Interviewer: The target is the conjugal transfer protein TraD from Alphaproteobacteria: MRAWVVKRRERTKQLIELGGLVVKAGLVDLTDDDRPTLYGALLTVADKLSGPERDHALTVWKRRGRRAFAHEAEQLHDRISSNPQPTSRESGS

The starting design is an 87-residue minibinder: SKEESNMLLARAITAHEEYMVRLAKKVPTGTKEQIAKAKKSVESHEEMVKALKDDEGEFTDDQKEMTKYLEEAVTKAKAAVEAAAAQ

Predicted structure:
């Protein structure tokens, strides 16, 4: 496989992952996918991280994000392993 | 960790799949501008599905399964956009 193909694939996966965070946060729906509004919102976030509140913001946001990842991992597991036909239920109390 | 890294991609694929499902439901009542945006989004997700399928040889079973779900959602969303654009 050519090196430029491998490099492009890795970049594409990173962009898919970053885009997934934006979608999961609800920003695409909330802005009606308006790209200037979404970019402006992200610039506002970046401004806060360039200022005196940086360390506090990173601490609070990391804690919130870890909590969200934990809930999401629970939901994904349920969806993959326990989402059969809608009426299919086994008596397993 | 490796489990965390593998889960990041699966979460992203799931998020994109769920978005395509929501898009397919909204587009029949969308404005012309909303339909045009939806068409661009579907085209981008078609590219995403191609990229994911090119790398499936290295995927976990969860990643392969979610890629299949995403492909199905993109196919349905494409059909919905085409129907709405034809009205």
């Amino acid at each position: 496989m050519r090196a430029w193909v491998v490099k492009r694939r890795e970049r594409t996966k990173q962009l898919i992952e970053l885009g997934g965070l934006v979608v999961k946060a609800g920003l695409v729906d909330l802005t009606d996918d308006d790209r200037p509004t979404l970019y402006g919102a992200l610039l506002t976030v970046a401004d806060k991280l360039s200022g005196p509140e940086r360390d506090h913001a990173l601490t609070v946001w990391k804690r919130r994000g870890r909590r969200a990842f934990a809930h999401e991992a629970e939901q994904l597991h349920d969806r993959i392993s326990s989402n059969p036909q809608p009426t299919s239920r086994e008596s397993g109390s | 960790s490796k489990e965390e890294s593998n889960m990041l991609l699966a979460r992203a694929i799931t998020a994109h799949e769920e978005y395509m499902v929501r898009l397919a439901k909204k587009v029949p009542t969308g404005t012309k501008e909303q339909i045009a945006k939806a068409k661009k989004s579907v085209e981008s997700h078609e590219e995403m599905v191609k990229a994911l399928k090119d790398d499936e040889g290295e995927f976990t079973d969860d990643q392969k399964e979610m890629t299949k779900y995403l492909e199905e959602a993109v196919t349905k969303a494409k059909a919905a956009v085409e129907a709405a654009a034809a009205q």

How does it sit?

Designer: Its first helix supplies most of the interface. Binder Ala12, Ala15, His16 and Tyr19 lie along the target from Ile16 to Asp29, while binder Met7, Arg11 and Thr14 meet target Phe69, Glu72 and Leu76. Salt bridges flank these contacts. The second helix reaches target Arg9, Lys13 and Ile16, and the third covers target Leu76 and Ile80. All structures and binding effects here are computed, not measured, and may be mistaken.

Interviewer: Take Asp62→Asn in the third helix, where the aspartate rests against target Ile80. What happens?

Designer: The edit is predicted to be neutral, so the starting design remains the incumbent, our best so far. Asn62 only grazes Ile80, and binder Leu8 gains contact with target Phe69. The negative charge seems dispensable here.

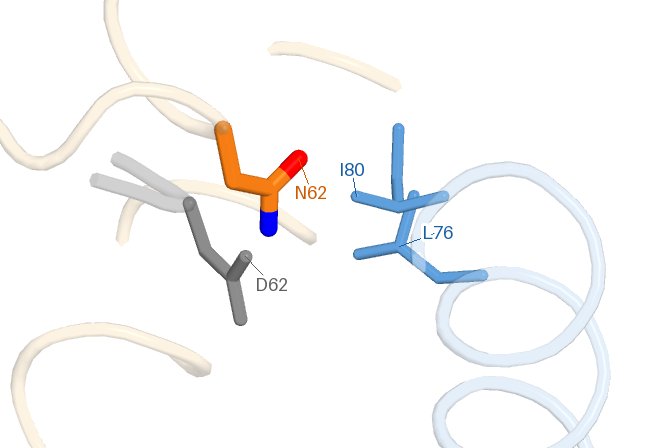
Asp62→Asn beside target Leu76 and Ile80, with the old side chain gray, the new one orange and target residues blue. These views use one predicted model apiece and draw its polar contacts as dashes; the text follows the consensus of the predictions, so the two can differ.

Interviewer: What about Gln87→Asn, at the binder's tail, which has no stable contact with the target?

Designer: Computed binding is unchanged. Asparagine finds no lasting partner either, probably because it lies too far away.

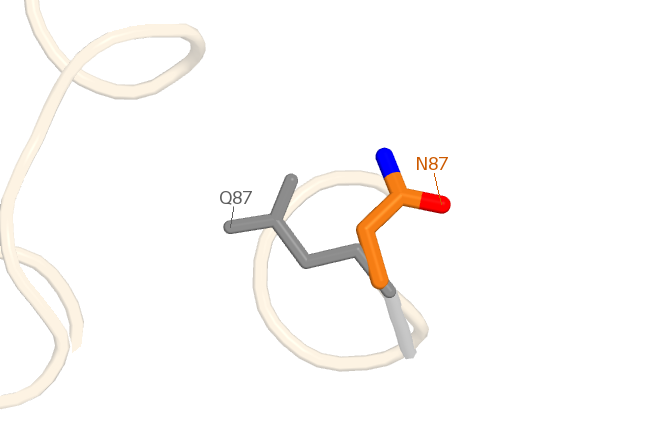
Gln87→Asn, with the old binder laid onto the new pose and no target residue near enough to draw.

Interviewer: Leu9, in the first helix, lightly brushes target Ile16 and Glu17. How does Leu9→Lys fare?

Designer: Predicted affinity falls sharply, and the binder cannot be placed reliably. A charge may be costly here, or the leucine may support the binder's own fold.

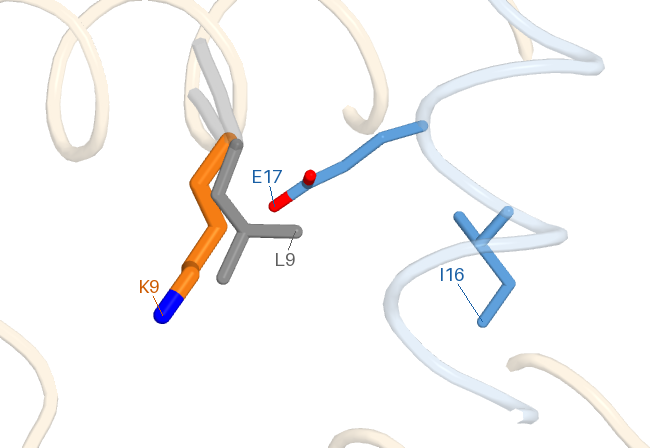
Leu9→Lys near target Ile16 and Glu17.

Interviewer: And Leu9→Asn, replacing that same light contact with an uncharged, polar side chain?

Designer: It ranks far worse than the incumbent, again without a dependable pose. Charge alone therefore cannot explain both results. Losing leucine's hydrophobic bulk is the likelier common cause, despite how little of the target it touches.

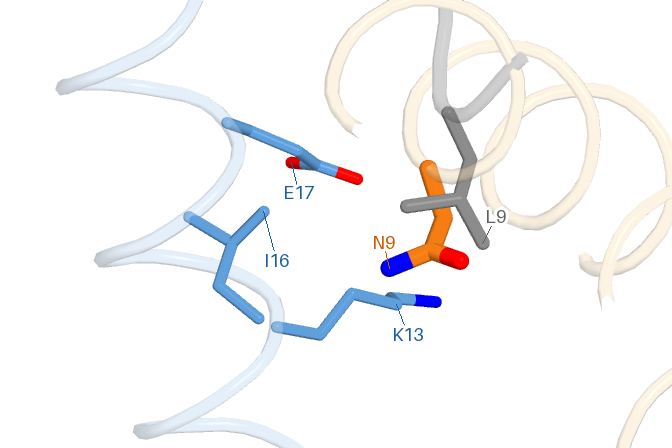
Leu9→Asn near target Lys13, Ile16 and Glu17.

Interviewer: Further along that helix, Lys26 just reaches target Asp29. What does Lys26→Tyr do?

Designer: Computed binding goes down, and the arrangement of the complex becomes uncertain. Lysine may offer a useful attraction to the aspartate even without close contact, which a neutral ring cannot supply.

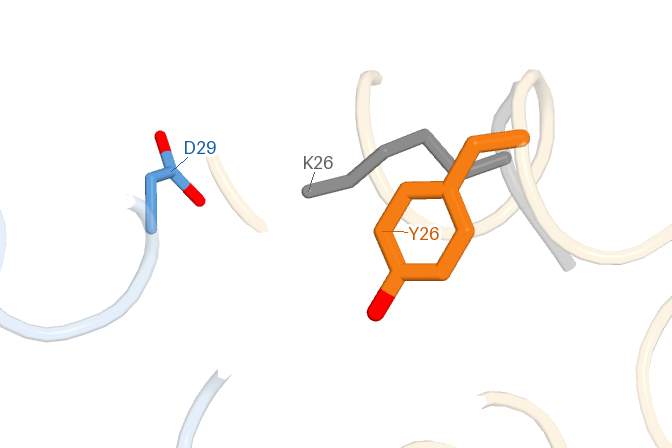
Lys26→Tyr beside target Asp29.

Interviewer: Binder Arg22 forms a salt bridge with the same Asp29. What follows from Arg22→Lys?

Designer: Predicted affinity holds steady. Lysine keeps the bridge, and binder Leu8 picks up target Phe69. Either positive side chain appears to serve, and the incumbent keeps its arginine.

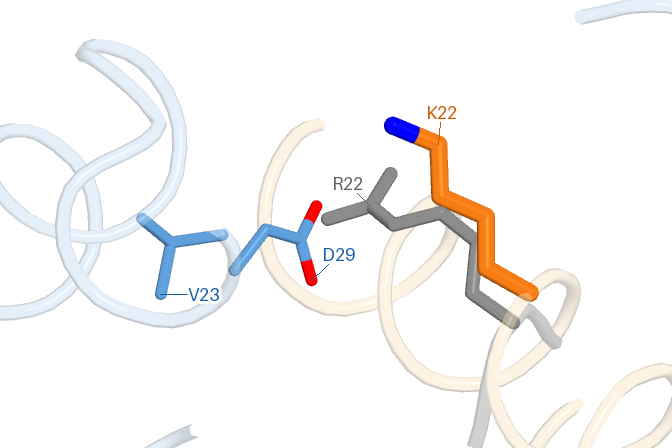
Arg22→Lys with target Val23 and Asp29.

Interviewer: Ala12, in the first helix, sits against target Ile16 and Glu17. How about Ala12→Leu?

Designer: That is predicted to be strongly deleterious. No trustworthy pose emerges, but the likely trouble is crowding: a methyl group fits between closely packed helices where leucine may push them apart.

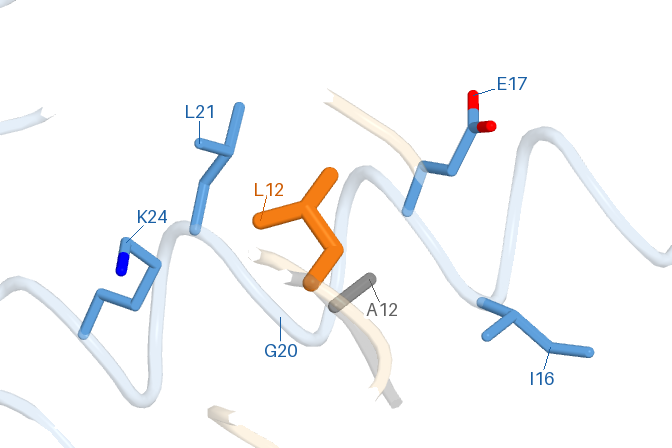
Ala12→Leu among target Ile16, Glu17, Gly20, Leu21 and Lys24.

Interviewer: The binder's own Glu17 makes a salt bridge with target Arg79. What comes of Glu17→Asp?

Designer: The variant ranks level with the incumbent. The shorter acid still pairs with Arg79, presumably because the long arginine can adjust.

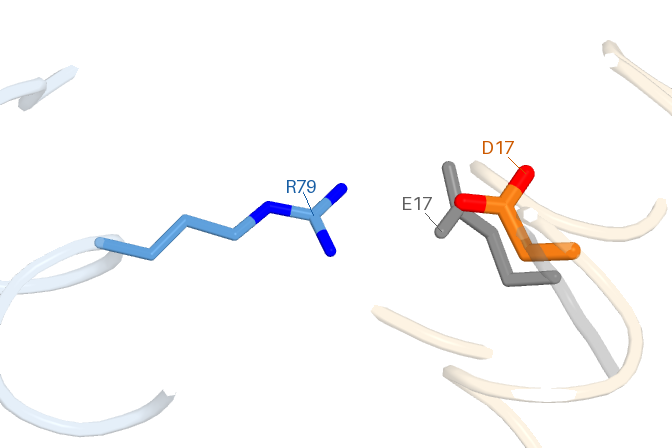
Binder Glu17→Asp beside target Arg79.

Interviewer: Binder Ala15 nestles against target Gly20, Val23 and Lys24. And Ala15→Ser?

Designer: Computed binding stays about the same. Serine keeps Gly20 and Lys24 but loses Val23, while binder Leu8 gains target Phe69. It is probably small enough to preserve the close approach of the helices.

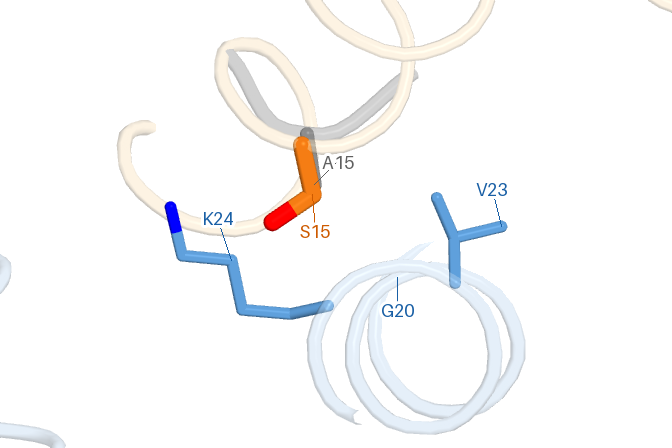
Ala15→Ser against target Gly20, Val23 and Lys24.

Interviewer: A turn along, Tyr19 lies across target Val23, Val28 and Asp29. What is the effect of Tyr19→Ser?

Designer: It is predicted to impair binding, and the binder's placement becomes doubtful. Serine retains a hydroxyl but lacks the ring, which likely matters for covering the hydrophobic valines.

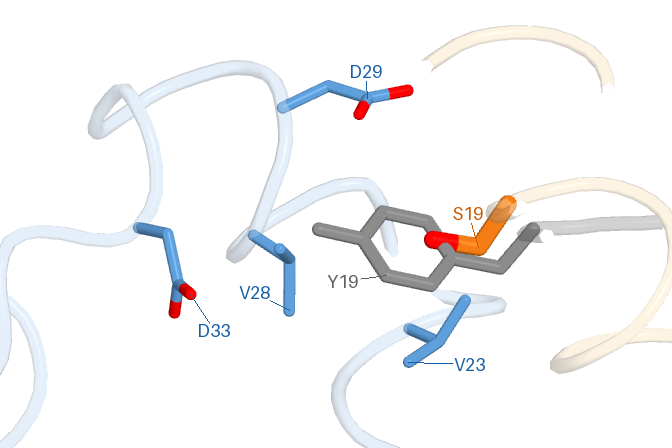
Tyr19→Ser with target Val23, Val28, Asp29 and Asp33.

Interviewer: Binder Glu18 forms salt bridges with target Lys24 and Arg79. Where does Glu18→Phe land?

Designer: About even with the incumbent. The bridges go, and the ring leans on Arg79 instead. Aromatic rings can pack well against arginine, which may offset the lost charge pairing.

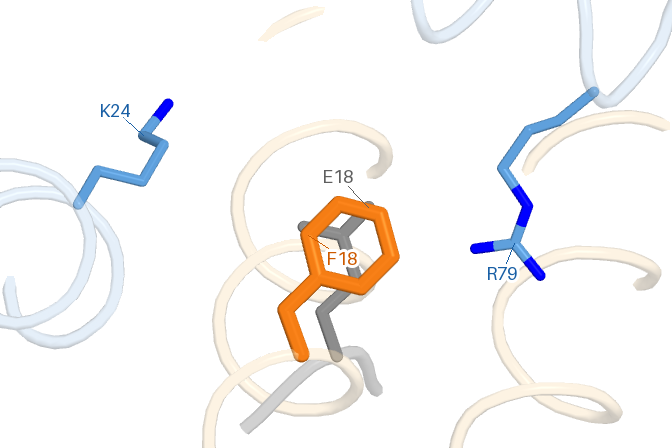
Glu18→Phe with target Lys24 and Arg79.

Interviewer: Back at binder Ala12, against target Ile16 and Glu17, what about Ala12→Glu?

Designer: Predicted affinity falls, with no well-defined pose. Size is again a plausible cause, and an acid beside target Glu17 may add repulsion.

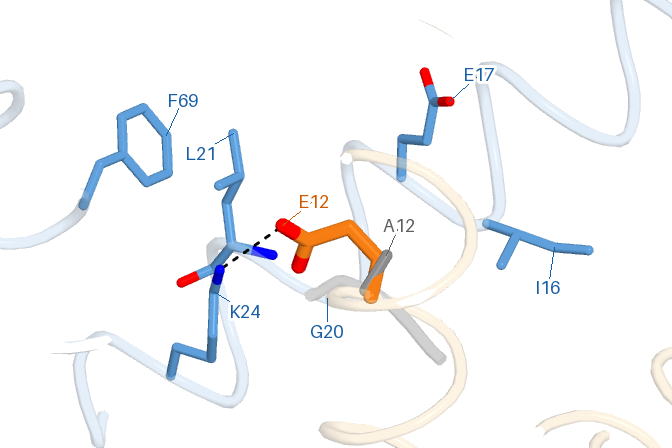
Ala12→Glu among target Ile16, Glu17, Gly20, Leu21, Lys24 and Phe69.

Interviewer: Phe59, in a binder loop, skims target Lys13. How does Phe59→Arg compare?

Designer: It is predicted to be neutral, leaving the starting design in place. Arg59 makes no persistent target contact, and binder Arg11 loses its packing and salt bridge with target Glu72. That pairing may contribute little.

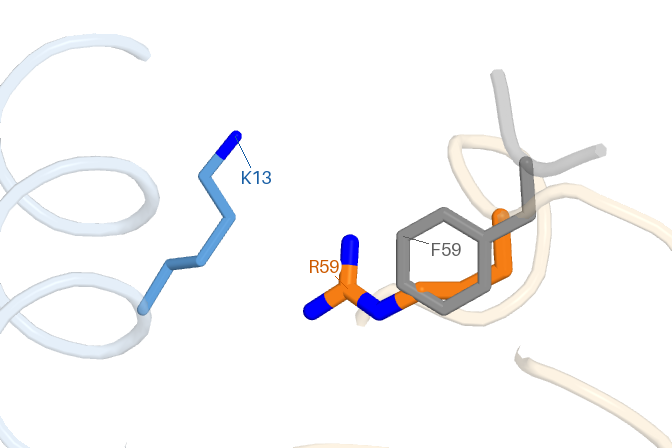
Phe59→Arg near target Lys13.

Interviewer: In the second helix, Asp55 lies against target Arg9 and Lys13, forming salt bridges with both. What does Asp55→Met do?

Designer: Predicted affinity rises sharply, and this variant becomes the incumbent. Methionine fits against target Arg9, Thr12 and Lys13, while binder Asp54 gains a salt bridge and a backbone hydrogen bond to Arg9. Arginine and lysine have long hydrocarbon stems, so the gain may come from covering those while a neighboring acid takes over the charge pairing.

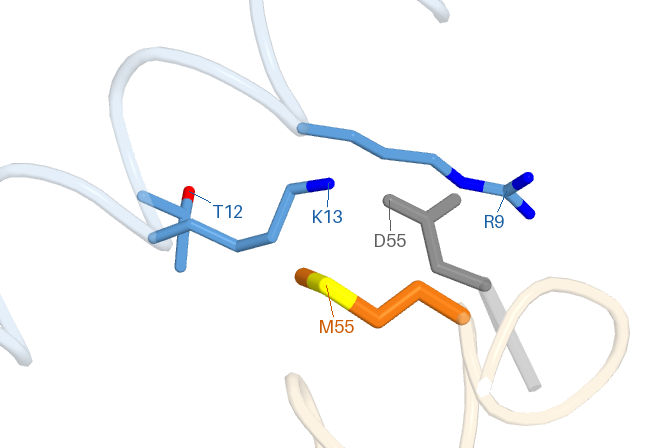
Asp55→Met with target Arg9, Thr12 and Lys13.

Interviewer: With Met55 carried forward, consider Ala12→Thr, at the contact with target Ile16 and Glu17.

Designer: It ranks worse. Threonine touches target Glu17, Gly20 and Leu21, and binder Leu8 and Leu9 also settle against that glutamate. Meanwhile binder Met7 loses target Leu76, and binder Glu18 loses its bridge to target Lys24. Even a modest branched side chain seems to shift the helix.

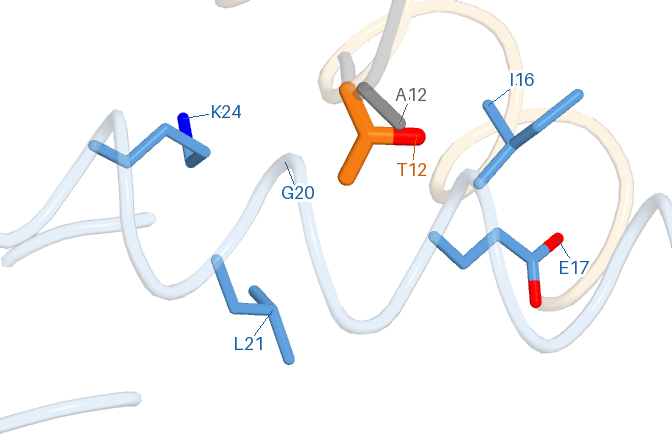
Ala12→Thr among target Ile16, Glu17, Gly20, Leu21 and Lys24.

Interviewer: How does Arg22→Lys, at the bridge to target Asp29, behave in this background?

Designer: Computed binding hardly moves, so the edit is not kept. The bridge survives, though binder Tyr19 slips off Asp29. As before, keeping the charge appears sufficient.

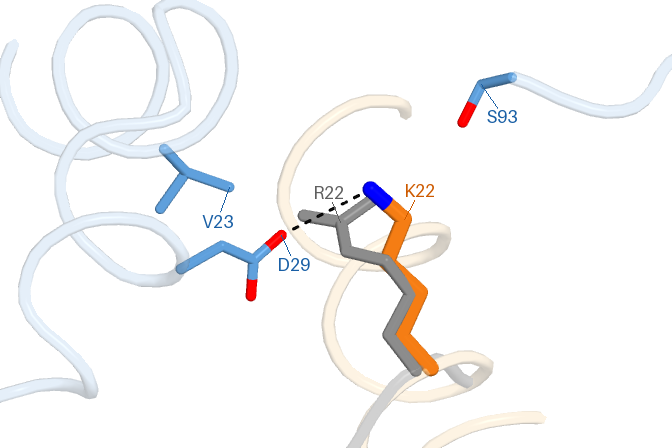
Arg22→Lys with target Val23, Asp29 and Ser93.

Interviewer: Gly57, in the second helix, has no consistent target contact. What about Gly57→Asp?

Designer: Computed binding goes up, and Asp57 joins Met55 in the incumbent. It forms a salt bridge with target Arg9, while binder Asp54 switches its bridge from Arg9 to target Arg8. The added acid probably lets the binder engage more of this basic patch, and replacing flexible glycine may also steady the helix.

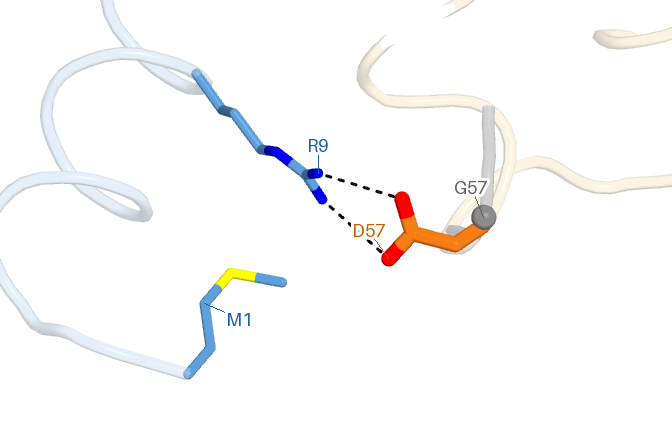
Gly57→Asp near target Met1 and Arg9.

Interviewer: Tyr69, in the third helix, makes glancing contact with target Arg79. And Tyr69→Ala?

Designer: Predicted affinity is essentially unchanged, and the tyrosine stays. Alanine's contact with Arg79 is also marginal, suggesting that the ring adds little in this design.

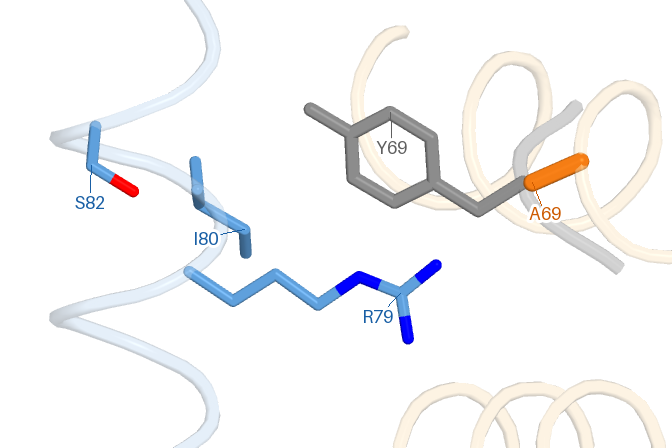
Tyr69→Ala near target Arg79, Ile80 and Ser82.

Interviewer: Ala10, in the first helix, scarcely reaches target Leu76. How does Ala10→Leu fare?

Designer: It is predicted to improve binding and is kept. Leucine packs against Leu76, and binder Thr14 regains contact with that residue as binder Met66 loses it. The longer hydrophobic side chain likely fills space that alanine leaves open.

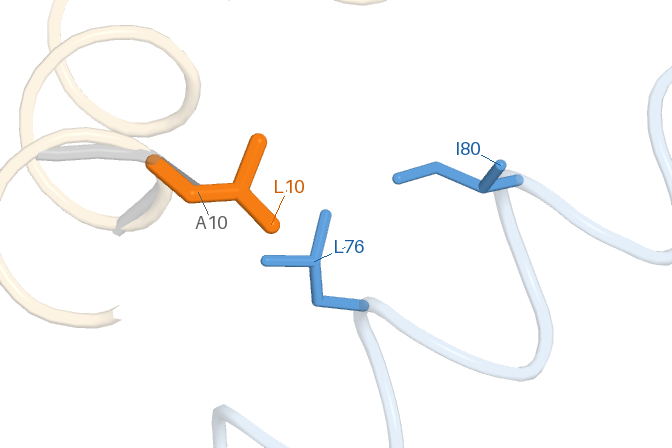
Ala10→Leu beside target Leu76 and Ile80.

Interviewer: Which design ranks best overall?

Designer: The one carrying Ala10→Leu/Asp55→Met/Gly57→Asp, whose predicted binding is far better than the start's. Its sequence is: SKEESNMLLLRAITAHEEYMVRLAKKVPTGTKEQIAKAKKSVESHEEMVKALKDMEDEFTDDQKEMTKYLEEAVTKAKAAVEAAAAQ

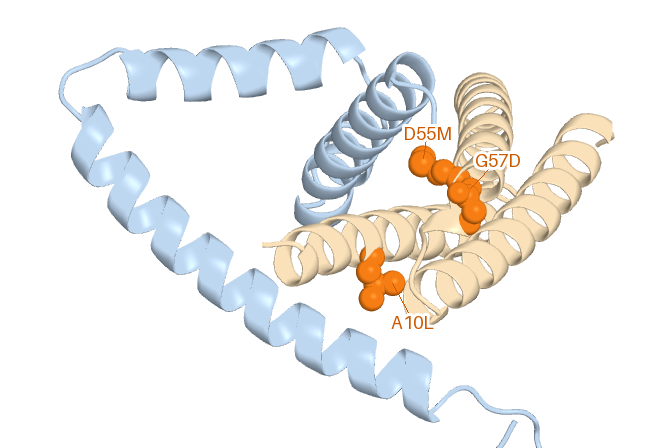
The final complex, with the target pale blue, the binder pale orange and side chains that differ from the start as orange spheres.

Interviewer: So what does this target want from a binder?

Designer: The predictions favor a helix lying close against the target around Gly20, with small residues on its contact face: alanine at binder position 12, and alanine or serine at 15. Binder His16 hydrogen-bonds to the target backbone there, though no variant tests it. Around that center they favor hydrophobic bulk, with leucine at 9, leucine at 10 against target Leu76, and tyrosine at 19 over target Val23 and Val28.

At the target's basic patch, they favor methionine at binder position 55, with acids at 54 and 57 to meet target Arg8 and Arg9. Near target Asp29, they are consistent with keeping positive side chains at 22 and 26. Binder positions 17, 18, 59, 62, 69 and 87 tolerate the substitutions tried without a predicted gain. The changes to avoid, by these predictions, are enlarging Ala12, making Leu9 polar, stripping the ring from Tyr19 and trading Lys26 for tyrosine.